# Antibody Fv design against profilin

The target was profilin.

Target sequence: MSVNHLINTVIIGVYVLKSDPRSIYGKQGTGGVVCVKTGKTVIIGVYNEKLQPGAAASVVEKLADYLIDQGY

Starting Fv, with each chain numbered sequentially: VH: QVQLPESGPRLVKPSETLSLTCSVSGESISATGRSWTWIRQHPGKGLEWIGNIYRRGRTHYSPSLKTRLTISIDTSKNQFYLRLNSATAADTAVYYCARLVLVFSSGLVFDMGMDVWGQGTTVTVSS VL: DIVMTQSPLSLPVTPGEPASISCRSSQSLLDALGLNDLDWYLQKPGQSPQLLIYLASKRASGVPDRFSGSGSGTYFTLKISRVEAEDVGVYYCMQDFLPPYTFGQGTKVEIK

Predicted starting complex, target first:
């Protein structure tokens, strides 16, 4: 299941900022979402106006790399 | 003592492929929480990140090199590799391999920096 | 790409005196964990780089305590409380916040 398929299943007013085979970055108002696919999981980081999108992306992408490295 | 000697041809002709090997000694390249990294330094210039690879083959590449770049790993030989196709004089540099340490604690990943570097190998791209 | 800008680019020092190097990033390096993803490296003449500081303020193993890092967000400082002759070389800051990871231009520290 691709990350794009997961996003299409959920009805959310999210404006897509960036997309690639593993990751989708979405914005909803002043907050947003970072979705990152691993081999067996999808990590979803939801953040509000107190956090820059890059700050969330940095953490979520590194966790995804770690999970992939562990076989997830 | 973990060591990361780089090896490979020191002279590469334009349009050919630049190929380097980093041999990891003192620990298994399959150790958890490691990112195996290539860095280069052009003559008289600063450091440039090229890309990295994890033990299971996941890679990240510098966008400026991505179309020509392949980083690979062979855990049975305890080595990882750099291939840069279509070399030009602009690829002349000292190439380093380095180990980035990642620590997983309390469900979070902490980036501990590149704590071990190879000695560097000079590659010249010239006719 | 996150641009890392160091100042000064050349720093002549007198042994025994303090030294300070600054590093500015084009965007905040403060991640969602509240950590600043900023490293400092020293490249001594003729040697490979060596890690001095990670996460903006944490000293790597074996690094003398005369080296300290501070700062947050977009502005970071490396301080040497008393420069020694062995501290000469080129100092680089580096962000590992988001790919592509990028270095500053380097600060050459040398004895007057």
């Amino acid at each position: 299941m691709s990350v794009n398929h997961l996003i299409n299943t959920v009805i959310i007013g999210v404006y897509v900022l960036k997309s690639d085979p593993r990751s989708i970055y979405g914005k909803q108002g002043t907050g947003g979402v970072v979705c990152v696919k691993t081999g067996k999981t999808v990590i979803i980081g939801v953040y509000n106006e107190k956090l820059q999108p890059g700050a969330a992306a940095s953490v979520v992408e590194k966790l995804a790399d770690y999970l992939i490295d562990q076989g997830y | 003592q973990v060591q990361l000697p780089e090896s490979g041809p020191r002279l590469v002709k334009p349009s050919e492929t630049l190929s380097l090997t980093c041999s990891v000694s003192g620990e298994s390249i399959s150790a958890t929480g490691r990112s195996w990294t290539w860095i280069r330094q052009h003559p008289g210039k600063g450091l440039e990140w090229i890309g990295n690879i994890y033990r299971r083959g996941r890679t990240h590449y510098s966008p400026s090199l991505k179309t020509r770049l392949t980083i690979s790993i062979d855990t049975s030989k305890n080595q990882f590799y750099l291939r840069l196709n279509s070399a030009t004089a602009a690829d002349t540099a000292v190439y380093y391999c380095a180990r980035l340490v990642l620590v997983f604690s309390s469900g979070l990943v902490f980036d501990m920096g590149m704590d071990v570097w190879g000695q560097g190998t000079t590659v010249t791209v010239s006719s | 790409d996150i641009v890392m800008t160091q100042s000064p680019l050349s720093l002549p020092v007198t042994p025994g005196e303090p030294a300070s190097i600054s590093c500015r990033s084009s965007q905040s390096l403060l991640d969602a964990l509240g950590l600043n993803d900023l490293d400092w490296y020293l490249q001594k003449p003729g040697q490979s780089p060596q890690l001095l500081i990670y996460l903006a303020s944490k000293r790597a193993s074996g690094v003398p305590d005369r080296f300290s890092g501070s700062g947050s967000g977009t502005y970071f400082t490396l301080k040497i409380s008393r420069v020694e002759a062995e501290d000469v070389g080129v100092y680089y800051c580096m962000q590992d916040f988001l790919p592509p990871y990028t270095f500053g231009q380097g600060t050459k520290v040398e004895i007057k």

Nothing here was measured in the laboratory: all structures and effects on binding were predicted by computation.

## The light-chain loops and CDR-H1

The first mutant, light-chain p.Ala32Ile + p.Phe97Tyr, was expected to reduce affinity relative to the starting design. In CDR-L1, Ala32 had touched target Leu51 and Val59 and shared a backbone hydrogen bond with Ala55. In CDR-L3, Phe97 had rested on target Gly54, Ala55 and Ser58, its backbone hydrogen-bonded to Ser58. The mutant could not be placed reliably, and either larger side chain may have fitted poorly.

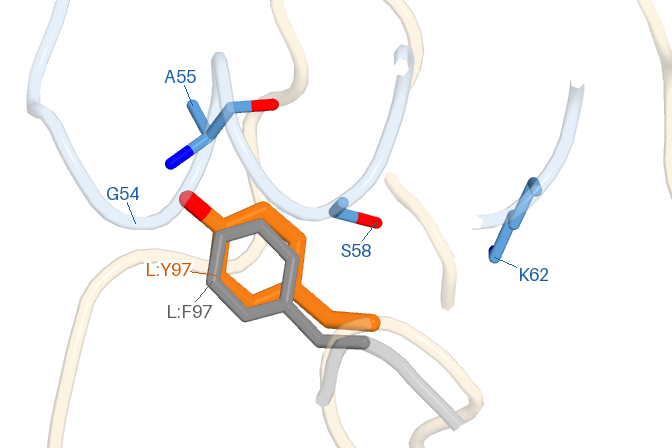
Light-chain p.Phe97Tyr beside target Gly54, Ala55 and Ser58, with the old side chain gray, the new one orange and target residues blue. Each close-up shows one of several predicted models, with close polar atoms joined by dashes; the description keeps to bonds found in a majority of the models.

Light-chain p.Phe97Glu + p.Leu98Asp came out behind in the prediction. Phe97 and Leu98 had together covered target Gly54, Ala55, Ala57 and Ser58, and their replacement left the binding mode uncertain. These small, uncharged residues probably offered little compensation for stripping water from two carboxylates.

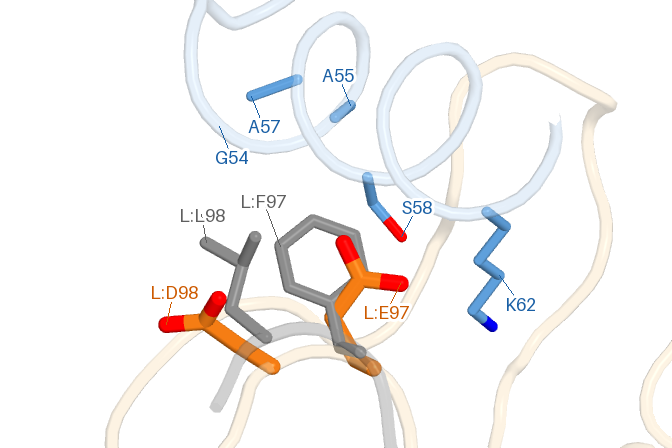
Light-chain p.Phe97Glu + p.Leu98Asp near target Gly54, Ala55, Ala57 and Ser58.

With heavy-chain p.Thr32Arg + light-chain p.Phe97Leu, the modelled interface deteriorated. Heavy-chain Thr32, in CDR-H1, had hydrogen-bonded to target Gln70. Arginine was much longer, while leucine lacked the flat ring of light-chain Phe97. No dependable complex emerged, and the two effects could not be separated.

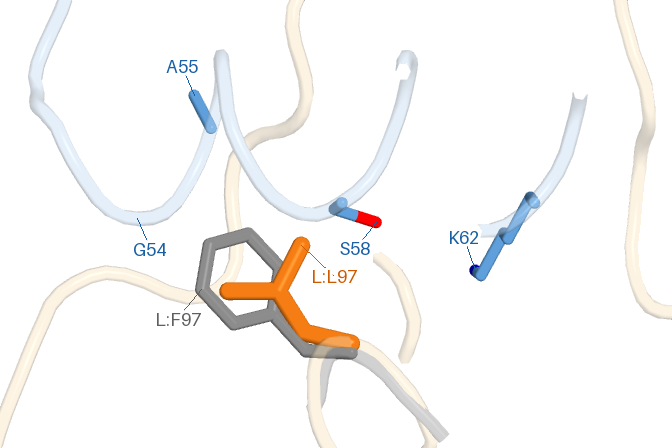
Light-chain p.Phe97Leu against target Gly54, Ala55 and Ser58.

## CDR-H3 and CDR-L1

Heavy-chain p.Leu100Gly was expected to enhance affinity and was carried forward. Neither side chain at this CDR-H3 position made a lasting contact with profilin. Around target Asp69, however, heavy-chain Gly33 gained a backbone hydrogen bond, while heavy-chain Tyr54 lost its packing and heavy-chain Arg55 lost a bond from its own backbone. Removing the leucine may have let the neighboring loops settle differently.

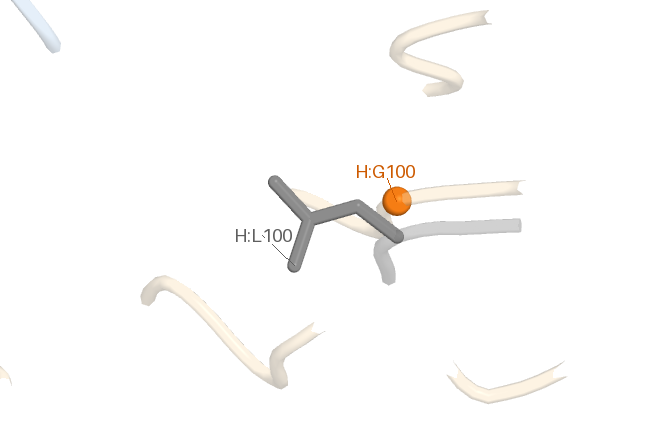
Heavy-chain p.Leu100Gly, with no target residue close enough to draw.

Light-chain p.Leu30Ile was expected to hurt, compared with the best design so far. Leu30 had only grazed target Ala55, yet the isoleucine mutant had no well-defined placement. That slight contact did not explain the result; branching nearer the backbone might have disturbed CDR-L1.

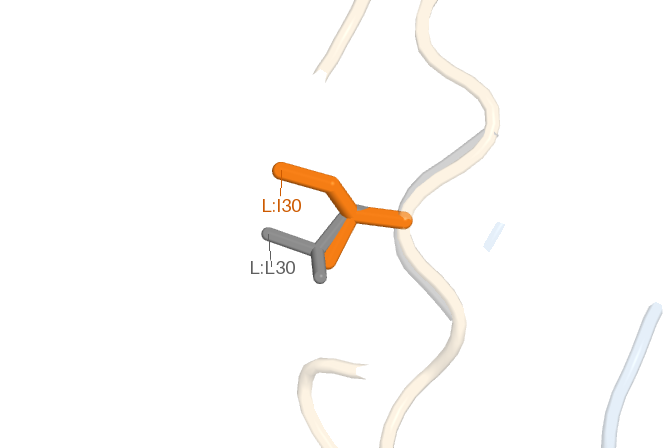
Light-chain p.Leu30Ile, with no target residue within drawing range.

Heavy-chain p.Met112Arg came out far ahead in the prediction and joined p.Leu100Gly in the best design so far. Neither methionine nor arginine steadily touched the target, but heavy-chain Leu102 now packed against target Lys62, Asp65 and Tyr66. Heavy-chain Val109 lost contact with Tyr66, heavy-chain Asp111 lost its packing on Lys62, and light-chain Asp37 lost its hydrogen bond to target Ser58. The benefit plausibly came from a rearranged CDR-H3 that brought Leu102 onto the helix.

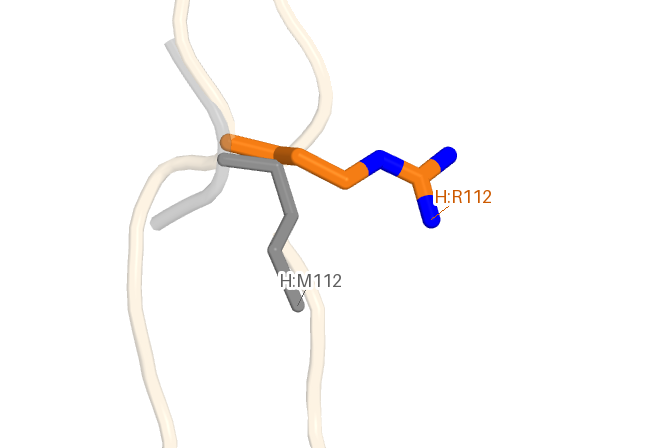
Heavy-chain p.Met112Arg, with no target residue near enough to show.

Heavy-chain p.Phe104Leu left predicted affinity about the same and was not kept. The CDR-H3 phenylalanine had touched target Leu63 and Tyr66, whereas leucine reached only Tyr66. A smaller hydrophobic group apparently sufficed.

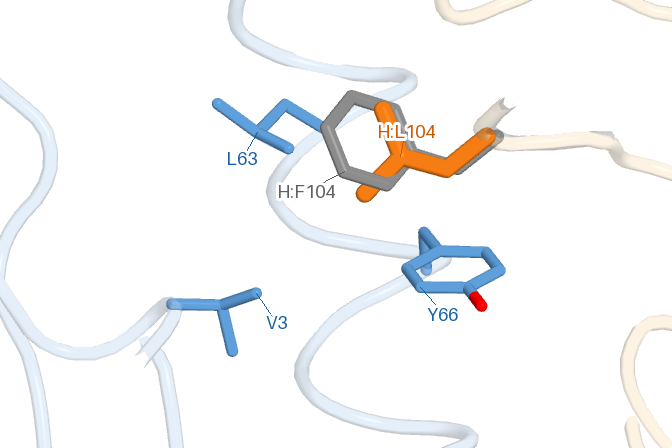
Heavy-chain p.Phe104Leu near target Leu63 and Tyr66.

## The surface from target Gly54 to Val59

The modelled interface deteriorated sharply with light-chain p.Leu33Arg + p.Phe97Arg. Leu33 had lain against target Val59, and Phe97 against the small residues beside it. With two arginines, no convincing arrangement was found. Long, positive side chains likely suited this largely nonpolar patch poorly, although neither was tested alone.

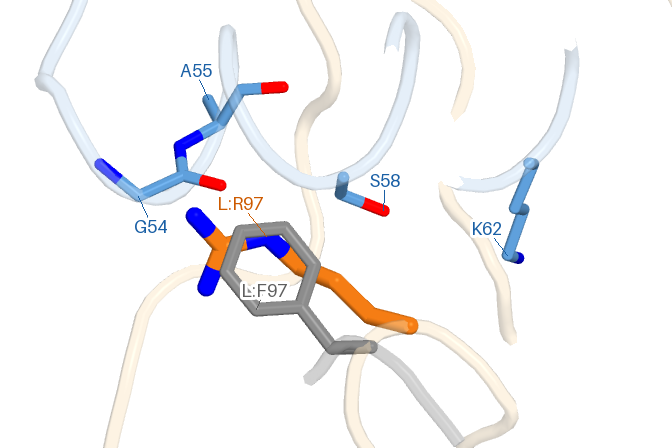
Light-chain p.Phe97Arg facing target Gly54, Ala55, Ser58 and Lys62.

On its own, light-chain p.Phe97Trp was expected to reduce affinity greatly. The model could no longer settle on a complex, leaving no trustworthy counterpart to the phenylalanine contacts with target Gly54, Ala55 and Ser58. Aromatic character alone was evidently insufficient, suggesting that ring size and shape mattered.

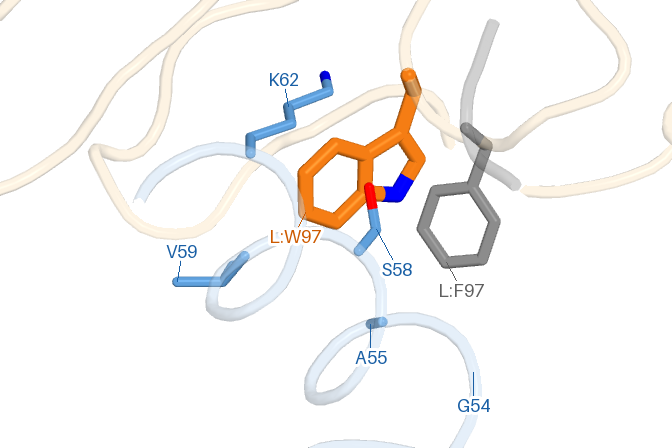
Light-chain p.Phe97Trp beside target Gly54, Ala55, Ser58 and Val59.

## Around target Lys62, Asp65 and Asp69

Heavy-chain p.Arg56Leu finished level with the best design so far in the prediction. This CDR-H2 arginine had packed against target Asp69 and Gly71 and hydrogen-bonded to the Asp69 backbone. Leucine merely brushed Ile68, Asp69 and Gly71, so the original contacts seemed to contribute little overall. Arginine stayed.

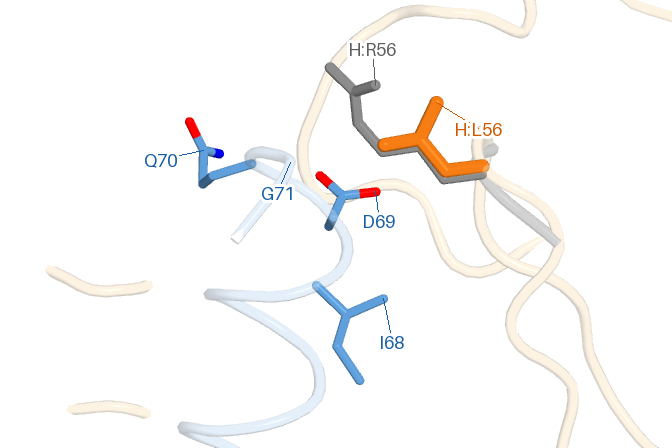
Heavy-chain p.Arg56Leu near target Ile68, Asp69 and Gly71.

Light-chain p.Asp37Glu was expected neither to help nor to hurt appreciably, and was set aside. The CDR-L1 salt bridge to target Lys62 gave way to simple packing. The longer side chain kept its negative charge, which may have preserved some attraction.

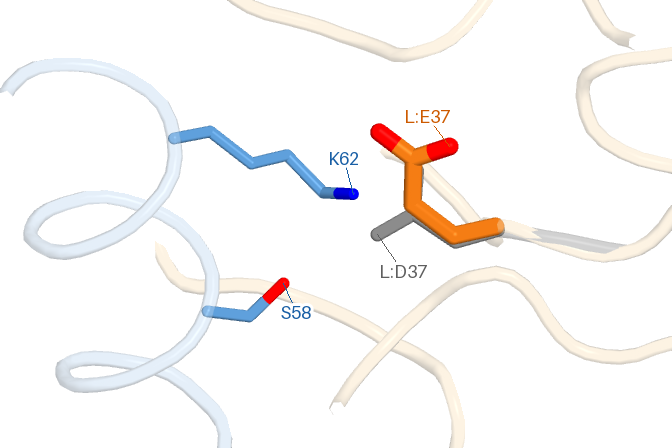
Light-chain p.Asp37Glu beside target Ser58 and Lys62.

The modelled interface improved with heavy-chain p.Arg58Val + light-chain p.Pro99Lys, and both substitutions were retained. Heavy-chain Arg58, in CDR-H2, had formed a salt bridge with target Asp65 but also sat near the positive target Arg22. Valine removed that charge while still packing on target Ile68. In CDR-L3, where proline had made no stable contact, light-chain Lys99 supplied a new salt bridge to Asp65. The pair may have relieved repulsion while keeping Asp65 partnered, but neither could be credited individually.

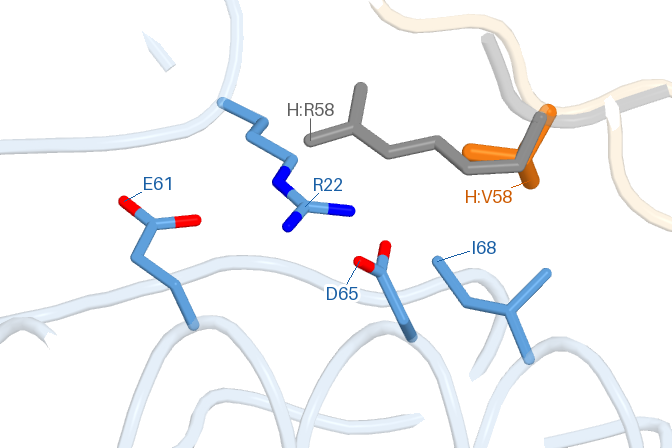
Heavy-chain p.Arg58Val among target Arg22, Glu61, Asp65 and Ile68.

Heavy-chain p.Arg56Lys + light-chain p.Tyr101His made little difference to the prediction and was not adopted. Lysine still packed on target Asp69 but lost the hydrogen bond and the Gly71 contact. Light-chain Tyr101, in CDR-L3, had scarcely reached target Lys62, and histidine made no persistent contact. Both positions appeared tolerant of these changes.

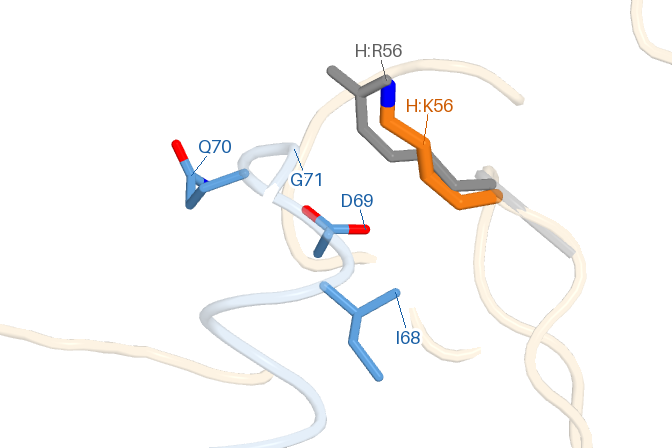
Heavy-chain p.Arg56Lys near target Ile68, Asp69 and Gly71.

## Packing along the target helix

Heavy-chain p.Phe104Trp + light-chain p.Phe97Trp fell behind the best design so far in the prediction. Heavy-chain Trp104 kept target Tyr66 but lost Leu63. Light-chain Trp97 could be placed this time, retaining target Ala55 and Ser58 and the backbone hydrogen bond, but losing Gly54. Since p.Phe104Leu had lost Leu63 without a penalty, and p.Phe97Trp had fared badly alone, the light-chain substitution was the likelier cause.

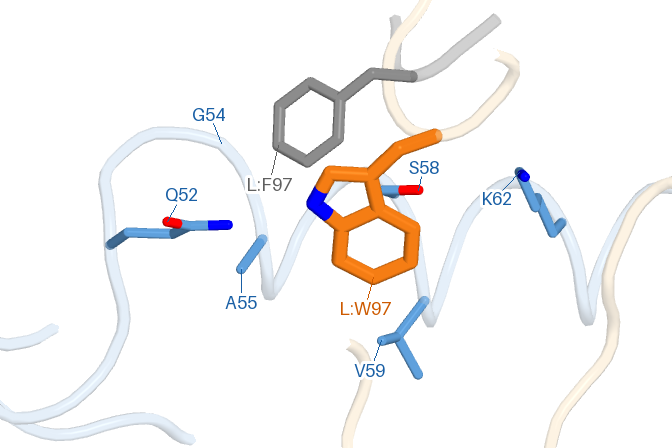
Light-chain p.Phe97Trp near target Gly54, Ala55, Ser58 and Val59.

Heavy-chain p.Val109Asp was expected to reduce affinity. The CDR-H3 valine had packed against target Lys62 and Leu63; aspartate held on to neither and formed no salt bridge with the lysine. Heavy-chain Leu102 also lost Lys62, which heavy-chain Phe110 now touched. New hydrogen bonds, from heavy-chain Arg56 to the target Ile68 backbone and from light-chain Asp37 to target Ser58, apparently did not repay the lost hydrophobic packing.

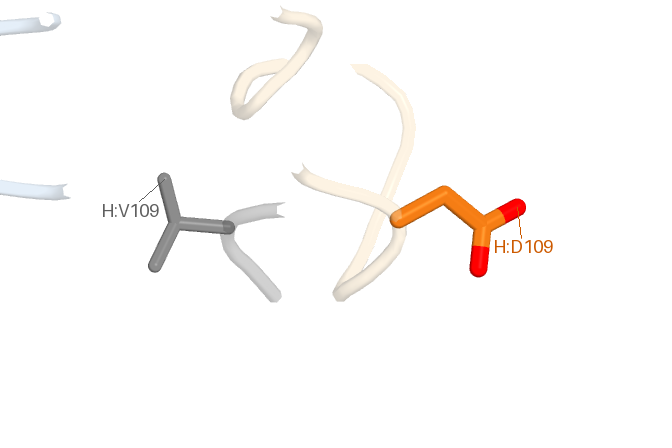
Heavy-chain p.Val109Asp, with the old binder laid onto the new pose and no target residue close enough to draw.

Predicted affinity was essentially unchanged by heavy-chain p.Tyr54Gly + p.Arg56Tyr, and the pair was not kept. Glycine gave up the packing on target Asp65, and Tyr56 touched only target Asp69, without a hydrogen bond. Heavy-chain Arg55, His60 and Val109 lost packing on target Asp69, Asp65 and Leu63, respectively, while light-chain Asp37 regained its bond to target Ser58. The contacts did not explain why these losses cost so little.

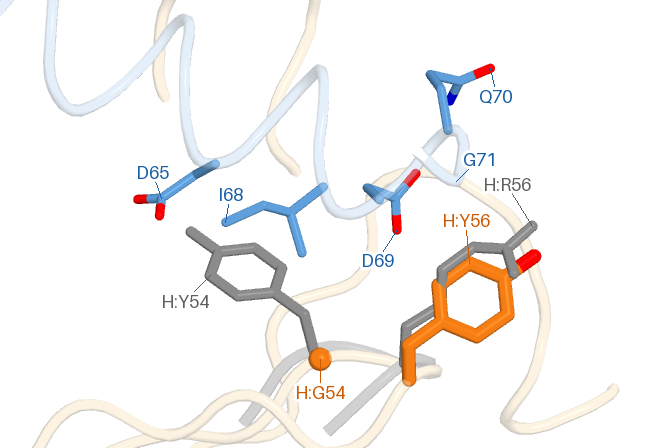
Heavy-chain p.Tyr54Gly + p.Arg56Tyr near target Asp65, Ile68, Asp69 and Gly71.

## The resulting interface

The best design overall carried heavy-chain p.Arg58Val + p.Leu100Gly + p.Met112Arg and light-chain p.Pro99Lys. It came out far ahead of the start in the prediction, with a confidently modelled interface.

Final sequence: VH: QVQLPESGPRLVKPSETLSLTCSVSGESISATGRSWTWIRQHPGKGLEWIGNIYRRGVTHYSPSLKTRLTISIDTSKNQFYLRLNSATAADTAVYYCARGVLVFSSGLVFDRGMDVWGQGTTVTVSS VL: DIVMTQSPLSLPVTPGEPASISCRSSQSLLDALGLNDLDWYLQKPGQSPQLLIYLASKRASGVPDRFSGSGSGTYFTLKISRVEAEDVGVYYCMQDFLKPYTFGQGTKVEIK

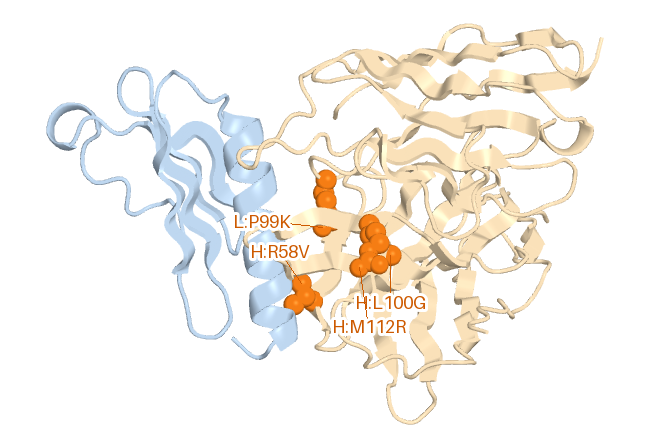
The whole final complex, with the target pale blue, the binder pale orange and side chains that differ from the start as orange spheres.

## What the predictions favored

Over target Gly54 to Val59, the predictions favored the original nonpolar light-chain residues: Ala32, Leu33, Leu98 and especially Phe97. Every mutant that replaced Phe97 fell behind, although only tryptophan was tested alone. Target Lys62, Leu63 and Tyr66 were best covered by hydrophobic heavy-chain residues: Leu102, Val109, and phenylalanine or leucine at 104.

The preferred design also matched the target's charges. Heavy-chain Asp111 and light-chain Asp37 paired with Lys62, light-chain Lys99 and heavy-chain His60 engaged Asp65, and heavy-chain Arg55 paired with Asp69. Of these, Asp111, His60 and Arg55 were never varied. Neutral heavy-chain Val58 was favored together with light-chain Lys99, while heavy-chain position 56 tolerated several side chains. Heavy-chain Gly100 and Arg112 helped without steady target contact, probably by shaping the loops.

The predictions argued against charge on the nonpolar patch or at heavy-chain 109, tryptophan at light-chain 97, and isoleucine at light-chain 30. They also suggested keeping positive charge away from target Arg22.